Side-chain swaps in a minibinder for an ArsR family regulator

The starting design is an 80-residue minibinder that lays two helices against a DNA-binding transcriptional regulator of the ArsR family. Every structure and outcome here is computed, and no binder was made or tested.

Target sequence: MTKPVAARLCRSVTTASDLLKLIANANRLALVCYLMEQEAQVGELEAELRIPQPSLSQQLSILREAGAIACRRDGKTMIYSVADPRVEQIVLRLREIFDGLEDVTGRNGGNRPSSGVMPDLMPDLMFD

Starting binder: SSSEEILEILEEVLLQGIAILMQEQMEFLKELRARNNGKDGDDSIDEEEERAEKYFDKRTDSLLEIFEKAVIALEEAEES

Computed backbone of the complex, before any changes:
């Protein structure tokens, strides 16, 4: 049994929570996953991940201000890359969990697991 | 110690909860963007994506608040 990444990397509950909140967003996770594989400039990120402006710039700013990614100038362009090994470790752990979830759900033969696949975004009082 | 075992369980439960919420978010965004048929600029779709992001952020914050409170309670119990 291996120790969880969060327990090993983060001695403060606030620091662990901040890192998890940073990564617990579909667009930010996609950006970090891509940048873990290769550096990229904004145009490449927009084309490859199909995150439209202005959301793409907003998410990059959030990641950069938190120190998860960095950018450097290469001539006239800005190249983004992953800058925080703690972020890499959390993303790797999440990918392992996602792989486990696919194994369970993928064997259901395409049927919905137990409830609807698309939850209502404006839930009623049941989310109290 | 037993406190360390409890923390490890809480961290794993938190990570599983985060992964489930993110999977739901990714599936929702995929469906929403498919309904847009690849065309940008429909204001009602942009607003729906923004509301979805806020909804999932709130759910994530709720999980993190529970986790933070549990860790603080464990630390206070050990110090007492």
């Amino acid at each position: 049994m291996t120790k969880p990444v969060a327990a090993r990397l983060c001695r403060s509950v606030t620091t662990a929570s901040d890192l998890l909140k940073l990564i617990a967003n579909a667009n930010r996770l996609a950006l970090v996953c891509y940048l873990m594989e290769q550096e990229a400039q904004v145009g490449e990120l927009e084309a490859e991940l199909r995150i439209p402006q202005p959301s793409l710039s907003q998410q990059l700013s959030i990641l950069r201000e938190a120190g998860a990614i960095a950018c450097r100038r290469d001539g006239k362009t800005m190249i983004y890359s992953v800058a925080d090994p703690r972020v890499e470790q959390i993303v790797l752990r999440l990918r392992e969990i996602f792989d486990g979830l696919e194994d369970v759900t993928g064997r259901n033969g395409g049927n919905r697991p137990s409830s609807g696949v698309m939850p209502d975004l404006m839930p009623d009082l049941m989310f109290d | 110690s037993s406190s360390e075992e409890i923390l490890e369980i809480l961290e794993e439960v938190l990570l599983q909860g985060i992964a489930i919420l993110m999977q739901e978010q990714m599936e929702f965004l995929k469906e929403l963007r498919a309904r847009n048929n690849g065309k940008d600029g429909d204001d009602s779709i942009d607003e729906e994506e923004e509301r979805a992001e806020k909804y999932f952020d709130k759910r994530t914050d709720s999980l993190l608040e529970i986790f933070e409170k549990a860790v603080i309670a464990l630390e206070e119990a050990e110090e007492s």

On the binder's first helix, A19 and M22 meet a nonpolar patch around target F98, and E12 forms a salt bridge with target R93. On the second, L64, F67 and V71 line the target helix running through V13, S17 and L20, while D61 pairs with target K21. Each step alters the current lead, initially this design, and is compared with it. All swaps are in the binder.

What does A19->D do in the first helix? It is predicted to be severely damaging. Alanine rests against target I97 and F98, whereas the aspartate variant cannot be placed reliably. Burying a charge against these greasy side chains probably costs too much.

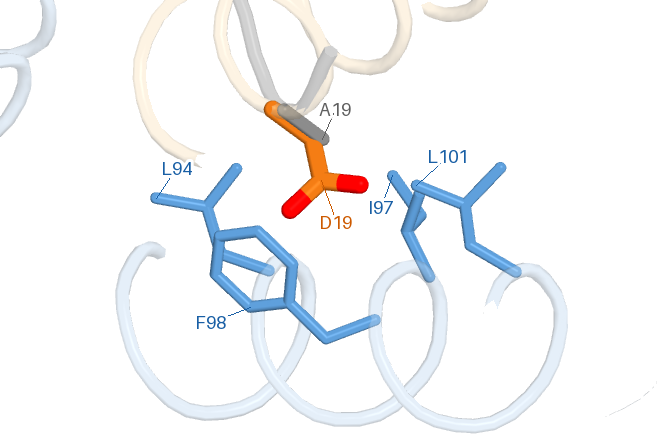
A19->D is overlaid on the earlier pose beside target L94, I97, F98 and L101, with the old side chain gray, the new one orange and target residues blue. Only one of the repeated predictions is pictured each time, with dashes for its possible hydrogen bonds; a bond that most other predictions lack is treated as absent in the text.

How does M22->A compare? It is predicted to be neutral, and the lead is unchanged. Methionine reaches target A24, N25, L29 and F98, while alanine only grazes the surface. The binder resettles, bringing L15 against target L94 and adding backbone hydrogen bonds elsewhere, which may offset the loss.

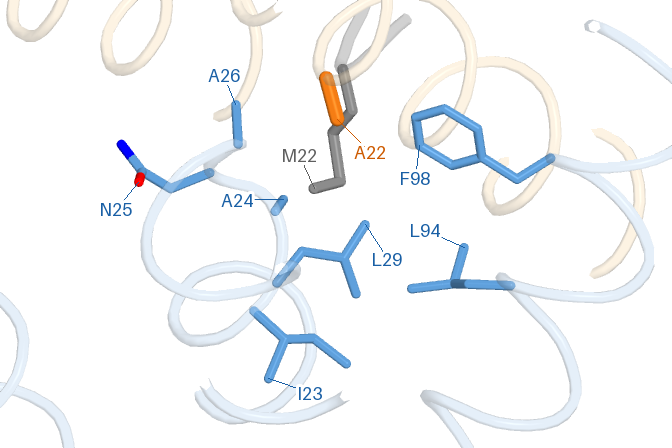
M22->A is shown with target A24, N25, L29 and F98.

What comes of L7->I? It outperforms the start in silico and becomes the current lead. Neither side chain holds a lasting contact with the target. The binder's placement changes, but the contacts do not explain the gain.

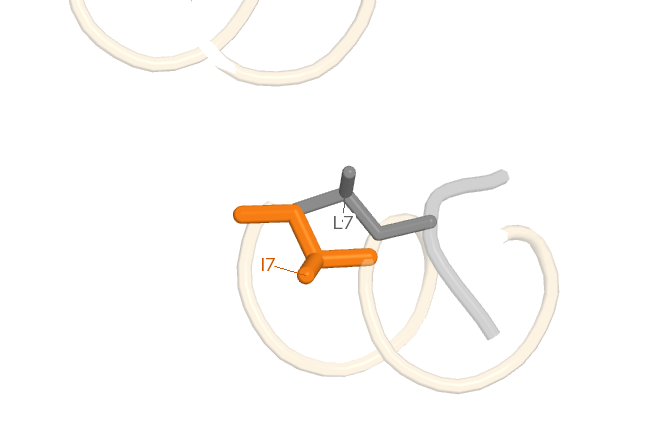
L7->I is shown with no target residue close enough to draw.

How do R33->K/T60->S fare together? The modelled interface deteriorates sharply. R33 only brushes target N27, R50 and P52, and T60 brushes target A24, yet the variant has no dependable placement. Lysine offers fewer hydrogen bond donors and serine lacks a methyl group, but either or both could be responsible.

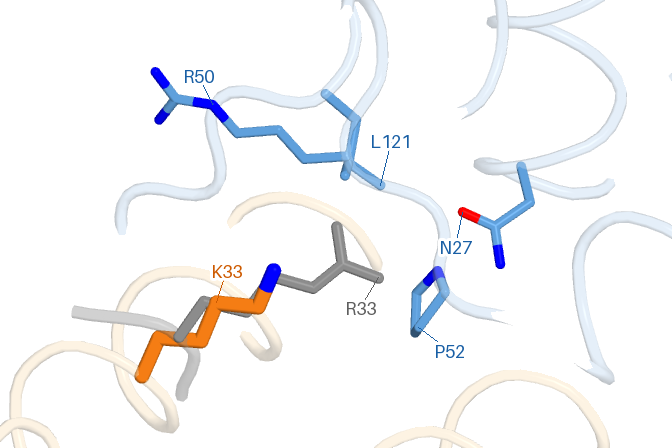
R33->K is overlaid on the earlier pose near target N27, R50 and P52.

What happens with D61->M in the second helix? It is predicted to be strongly deleterious. Aspartate forms a salt bridge with target K21, which uncharged methionine cannot do, and the binding mode becomes uncertain. That lysine seems to favor an acidic neighbor.

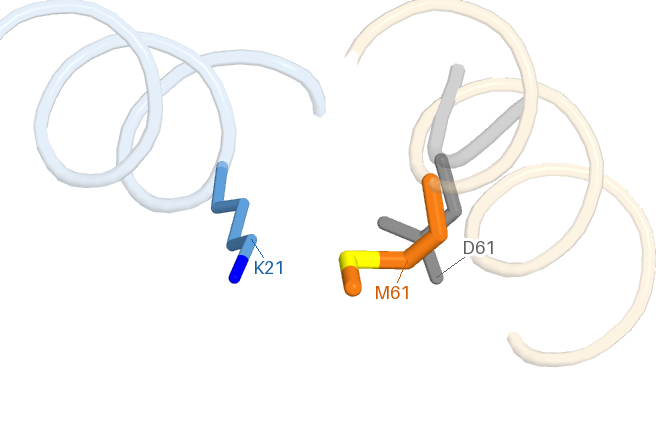
D61->M is shown beside target K21.

Does E27->V/F28->M make a difference? The pair is predicted to be tolerated, without displacing the lead. E27 touches target M118, but valine does not, and position 28 stays clear of the target either way. Binder M26 leaves target F98 while E68 gains target V13, perhaps an even trade.

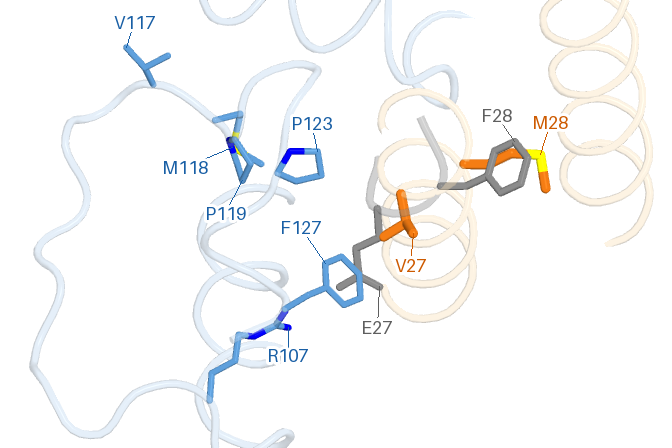
E27->V/F28->M is shown near target V117, M118 and P119.

What about reversing a charge with K30->E? This underperforms in silico. Lysine lies against target D120, whereas glutamate finds no partner, plausibly because like charges repel. The binder also moves, and its E11 loses target P4 and A7.

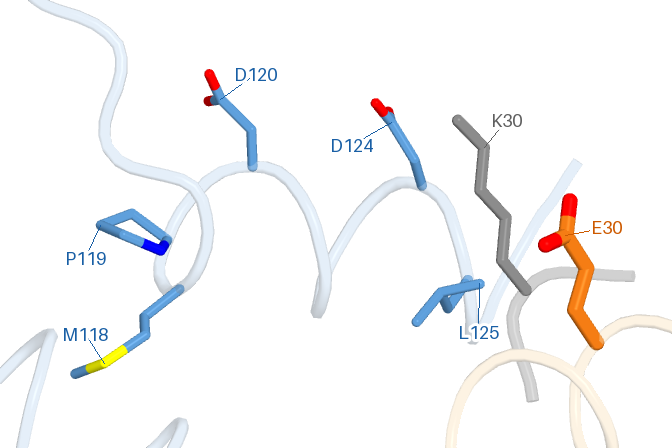
K30->E is shown with target M118, P119 and D120.

How does I18->M turn out? The modelled interface deteriorates. Isoleucine touches target A24, and methionine extends to target L20 as well, with the binder repositioned and new contacts elsewhere. More contact does not help here, possibly because a long, flexible chain fits less well than a compact, branched one.

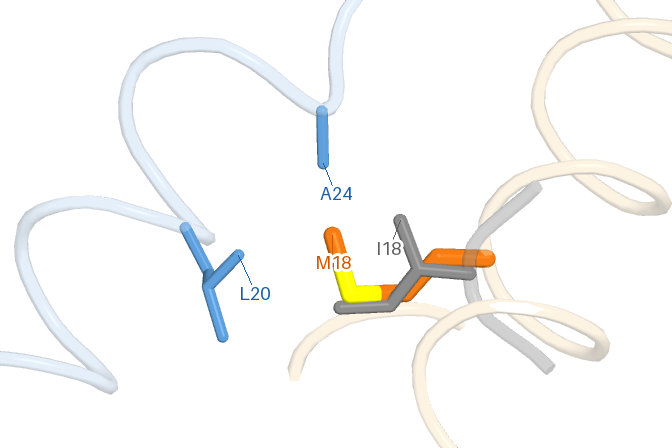
I18->M is shown with target L20 and A24.

What is the effect of L29->M? It is predicted to be damaging. Leucine skims target A26, and methionine keeps no regular contact. Farther along the helix, binder E11 loses target P4 while I7 and L15 gain partners. These mixed changes give no clear cause.

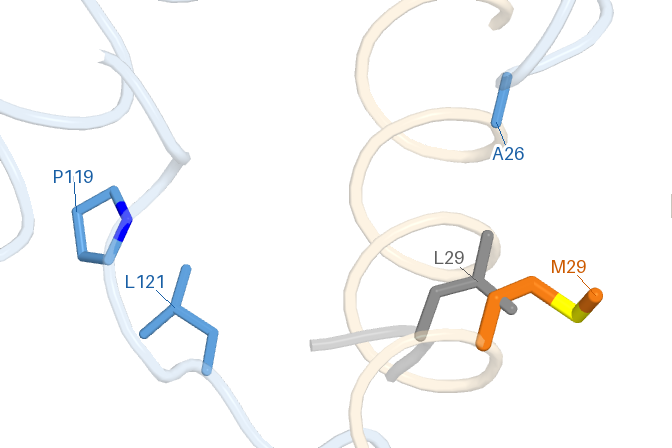
L29->M is shown near target A26, P119 and L121.

Where does E12->A/D61->Q lead? The pair underperforms by a wide margin in silico. It removes the acids that bridge to target R93 and K21, and no trustworthy pose emerges. The result fits the earlier swap at position 61, but the share due to E12 cannot be separated.

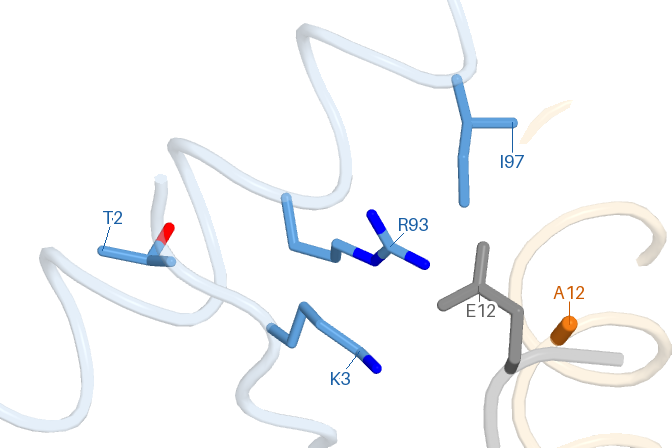
E12->A is shown near target R93 and I97.

And L29->D? It is predicted to be deleterious. The light contact with target A26 disappears, the binder shifts, and its Q25 loses both its packing and its backbone hydrogen bond with that alanine. Since methionine also falls short, leucine's particular shape may help seat this part of the helix.

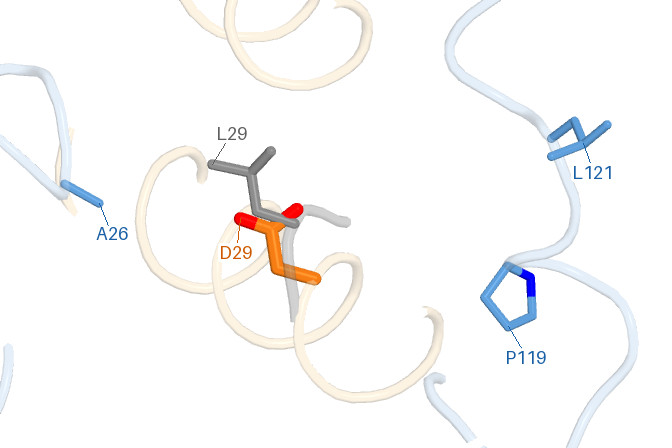
L29->D is shown near target A26, P119 and L121.

What does A19->Y bring? The modelled interface deteriorates greatly. Tyrosine keeps target F98 but gives up target I97, and in the altered pose binder M26 loses target F98. Taken with aspartate, this suggests a tight spot suited to a small nonpolar side chain.

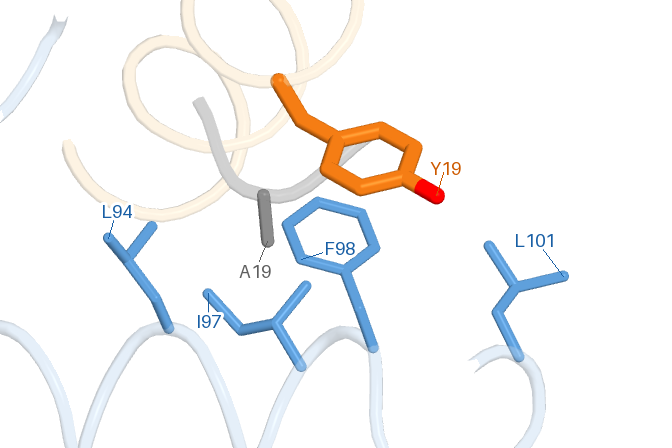
A19->Y is shown with target L94, I97, F98 and L101.

How does E31->V play out? It is predicted to be neutral and is not carried forward. Neither residue engages the target consistently, which may explain the indifference. The binder adjusts, with E53 gaining a salt bridge to target R28, to no net benefit.

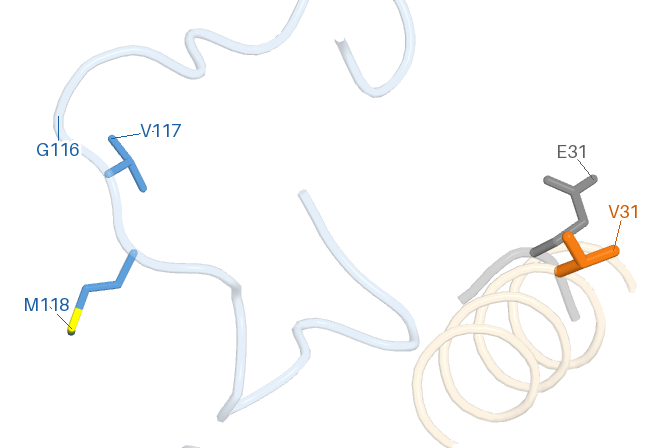
E31->V is shown near target G116, V117 and M118.

What follows from E11->D? It underperforms the current lead in silico. Glutamate lies along target P4, A6 and A7 and hydrogen bonds to the A7 backbone. Aspartate preserves that bond but loses P4 as the binder moves, suggesting that reach matters as well as charge.

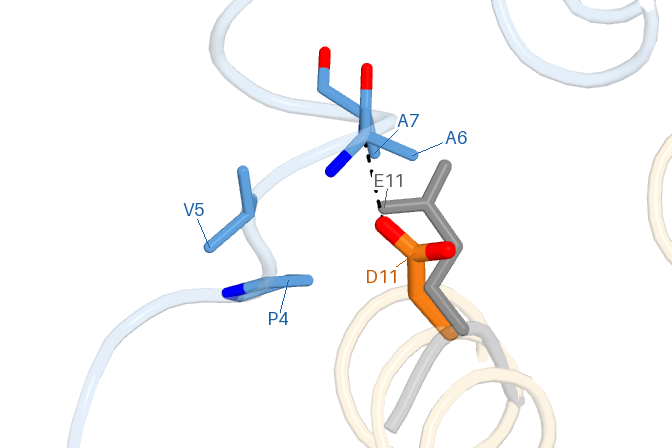
E11->D is shown with target P4, V5, A6 and A7.

And E11->S at the same position? This swap is predicted to be damaging. Serine retains none of glutamate's contacts with target P4, A6 and A7, including the hydrogen bond. Both shorter residues thus point to a need for length here.

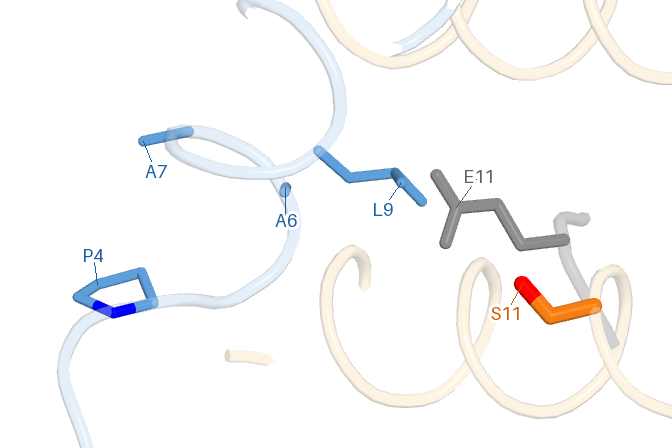
E11->S is shown with target P4, A6 and A7.

What does I18->L do? It is predicted to be advantageous and joins L7->I in the current lead. Leucine touches target A24 just as isoleucine does. Around it, binder L15 gains target I97, M22 gains target L94 and E11 bonds to the target A6 backbone, while Q16 and M26 lose target I97 and F98, respectively. Leucine remains compact but branches farther from the backbone, which may let its neighbors settle better.

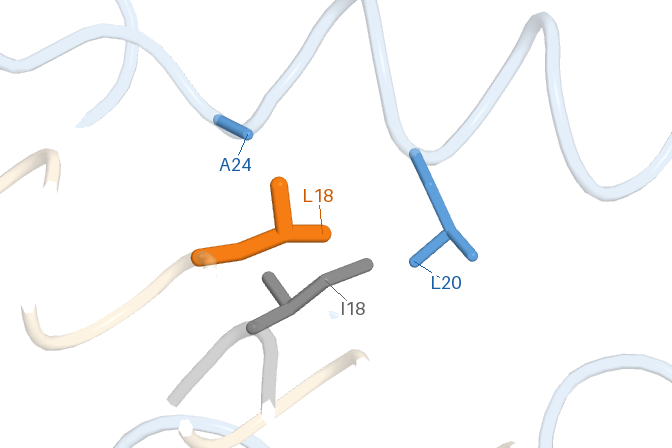
I18->L is shown with target L20 and A24.

How does the design respond to E8->D/R33->Q? The modelled interface deteriorates. Position 8 trades contact with target P4 for a salt bridge to target R8, while glutamine loses arginine's hydrogen bonds to target N27 and the target R50 backbone. Those lost bonds are a plausible cause, though neither swap is tried alone.

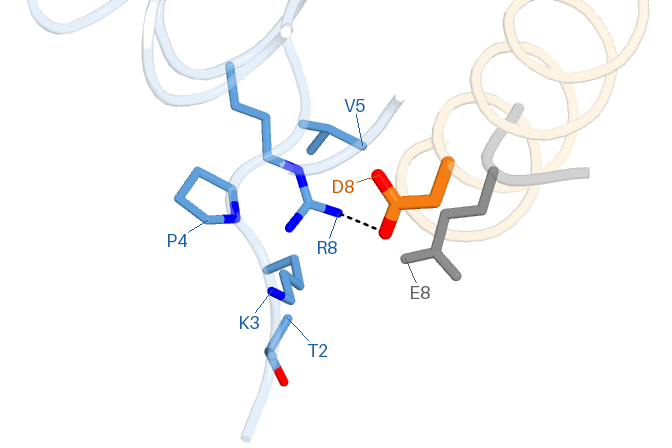
E8->D is shown with target P4, V5 and R8.

What results from M26->F/L64->I? The pair is predicted to be beneficial and becomes the current lead. Methionine contacts target A26 and L121, whereas phenylalanine just grazes A26. Isoleucine keeps leucine's contacts with target L20 and K21 and adds target S17. Binder D57 gains a hydrogen bond to target N25 and a salt bridge to target R28, although D61 loses its bridge to target K21. A better-seated second helix could explain the gain, but neither swap can take sole credit.

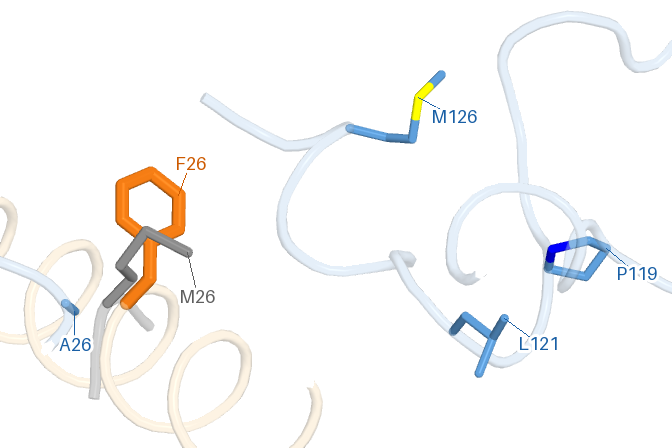
M26->F is shown near target A26, P119 and L121.

The best design overall carries L7->I/I18->L/M26->F/L64->I. It far outperforms the start in silico, and its interface is modelled with confidence. Binder D61 still touches target K21, but E65 now supplies the salt bridge.

Final binder: SSSEEIIEILEEVLLQGLAILMQEQFEFLKELRARNNGKDGDDSIDEEEERAEKYFDKRTDSLIEIFEKAVIALEEAEES

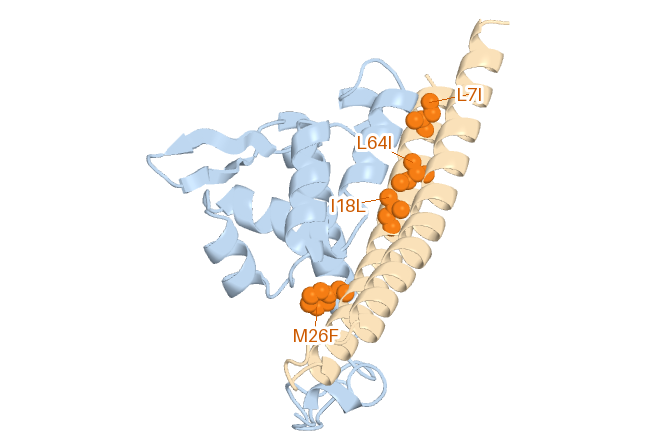
The final complex shows the target in pale blue and the binder in pale orange, with side chains that differ from the start as orange spheres.

So what does this target want from a binder? The predictions favor a closely fitted nonpolar center. Binder L15, A19, I20 and M22 cover the patch formed by target L94, I97, F98 and L101. Position 19 does best small and uncharged, while position 22 tolerates shrinking. Leucine is preferred at position 18, against target A24, and at position 29. On the second helix, nonpolar I64 meets target S17, L20 and K21, and F67, V71 and I72 surround target V13.

Around that center, the predictions favor polar side chains with enough reach: glutamate at 11 for the target's N-terminal backbone, lysine over glutamate at 30, and aspartate at 61 near target K21. The best model also sets E12 against target R93, E53 and D57 against target N25 and R28, and R33 against target N27, though their individual worth is untested. The changes to avoid are charge or bulk at 19, methionine at 18, shortening 11, replacing L29 with methionine or aspartate, and removing the acid at 61.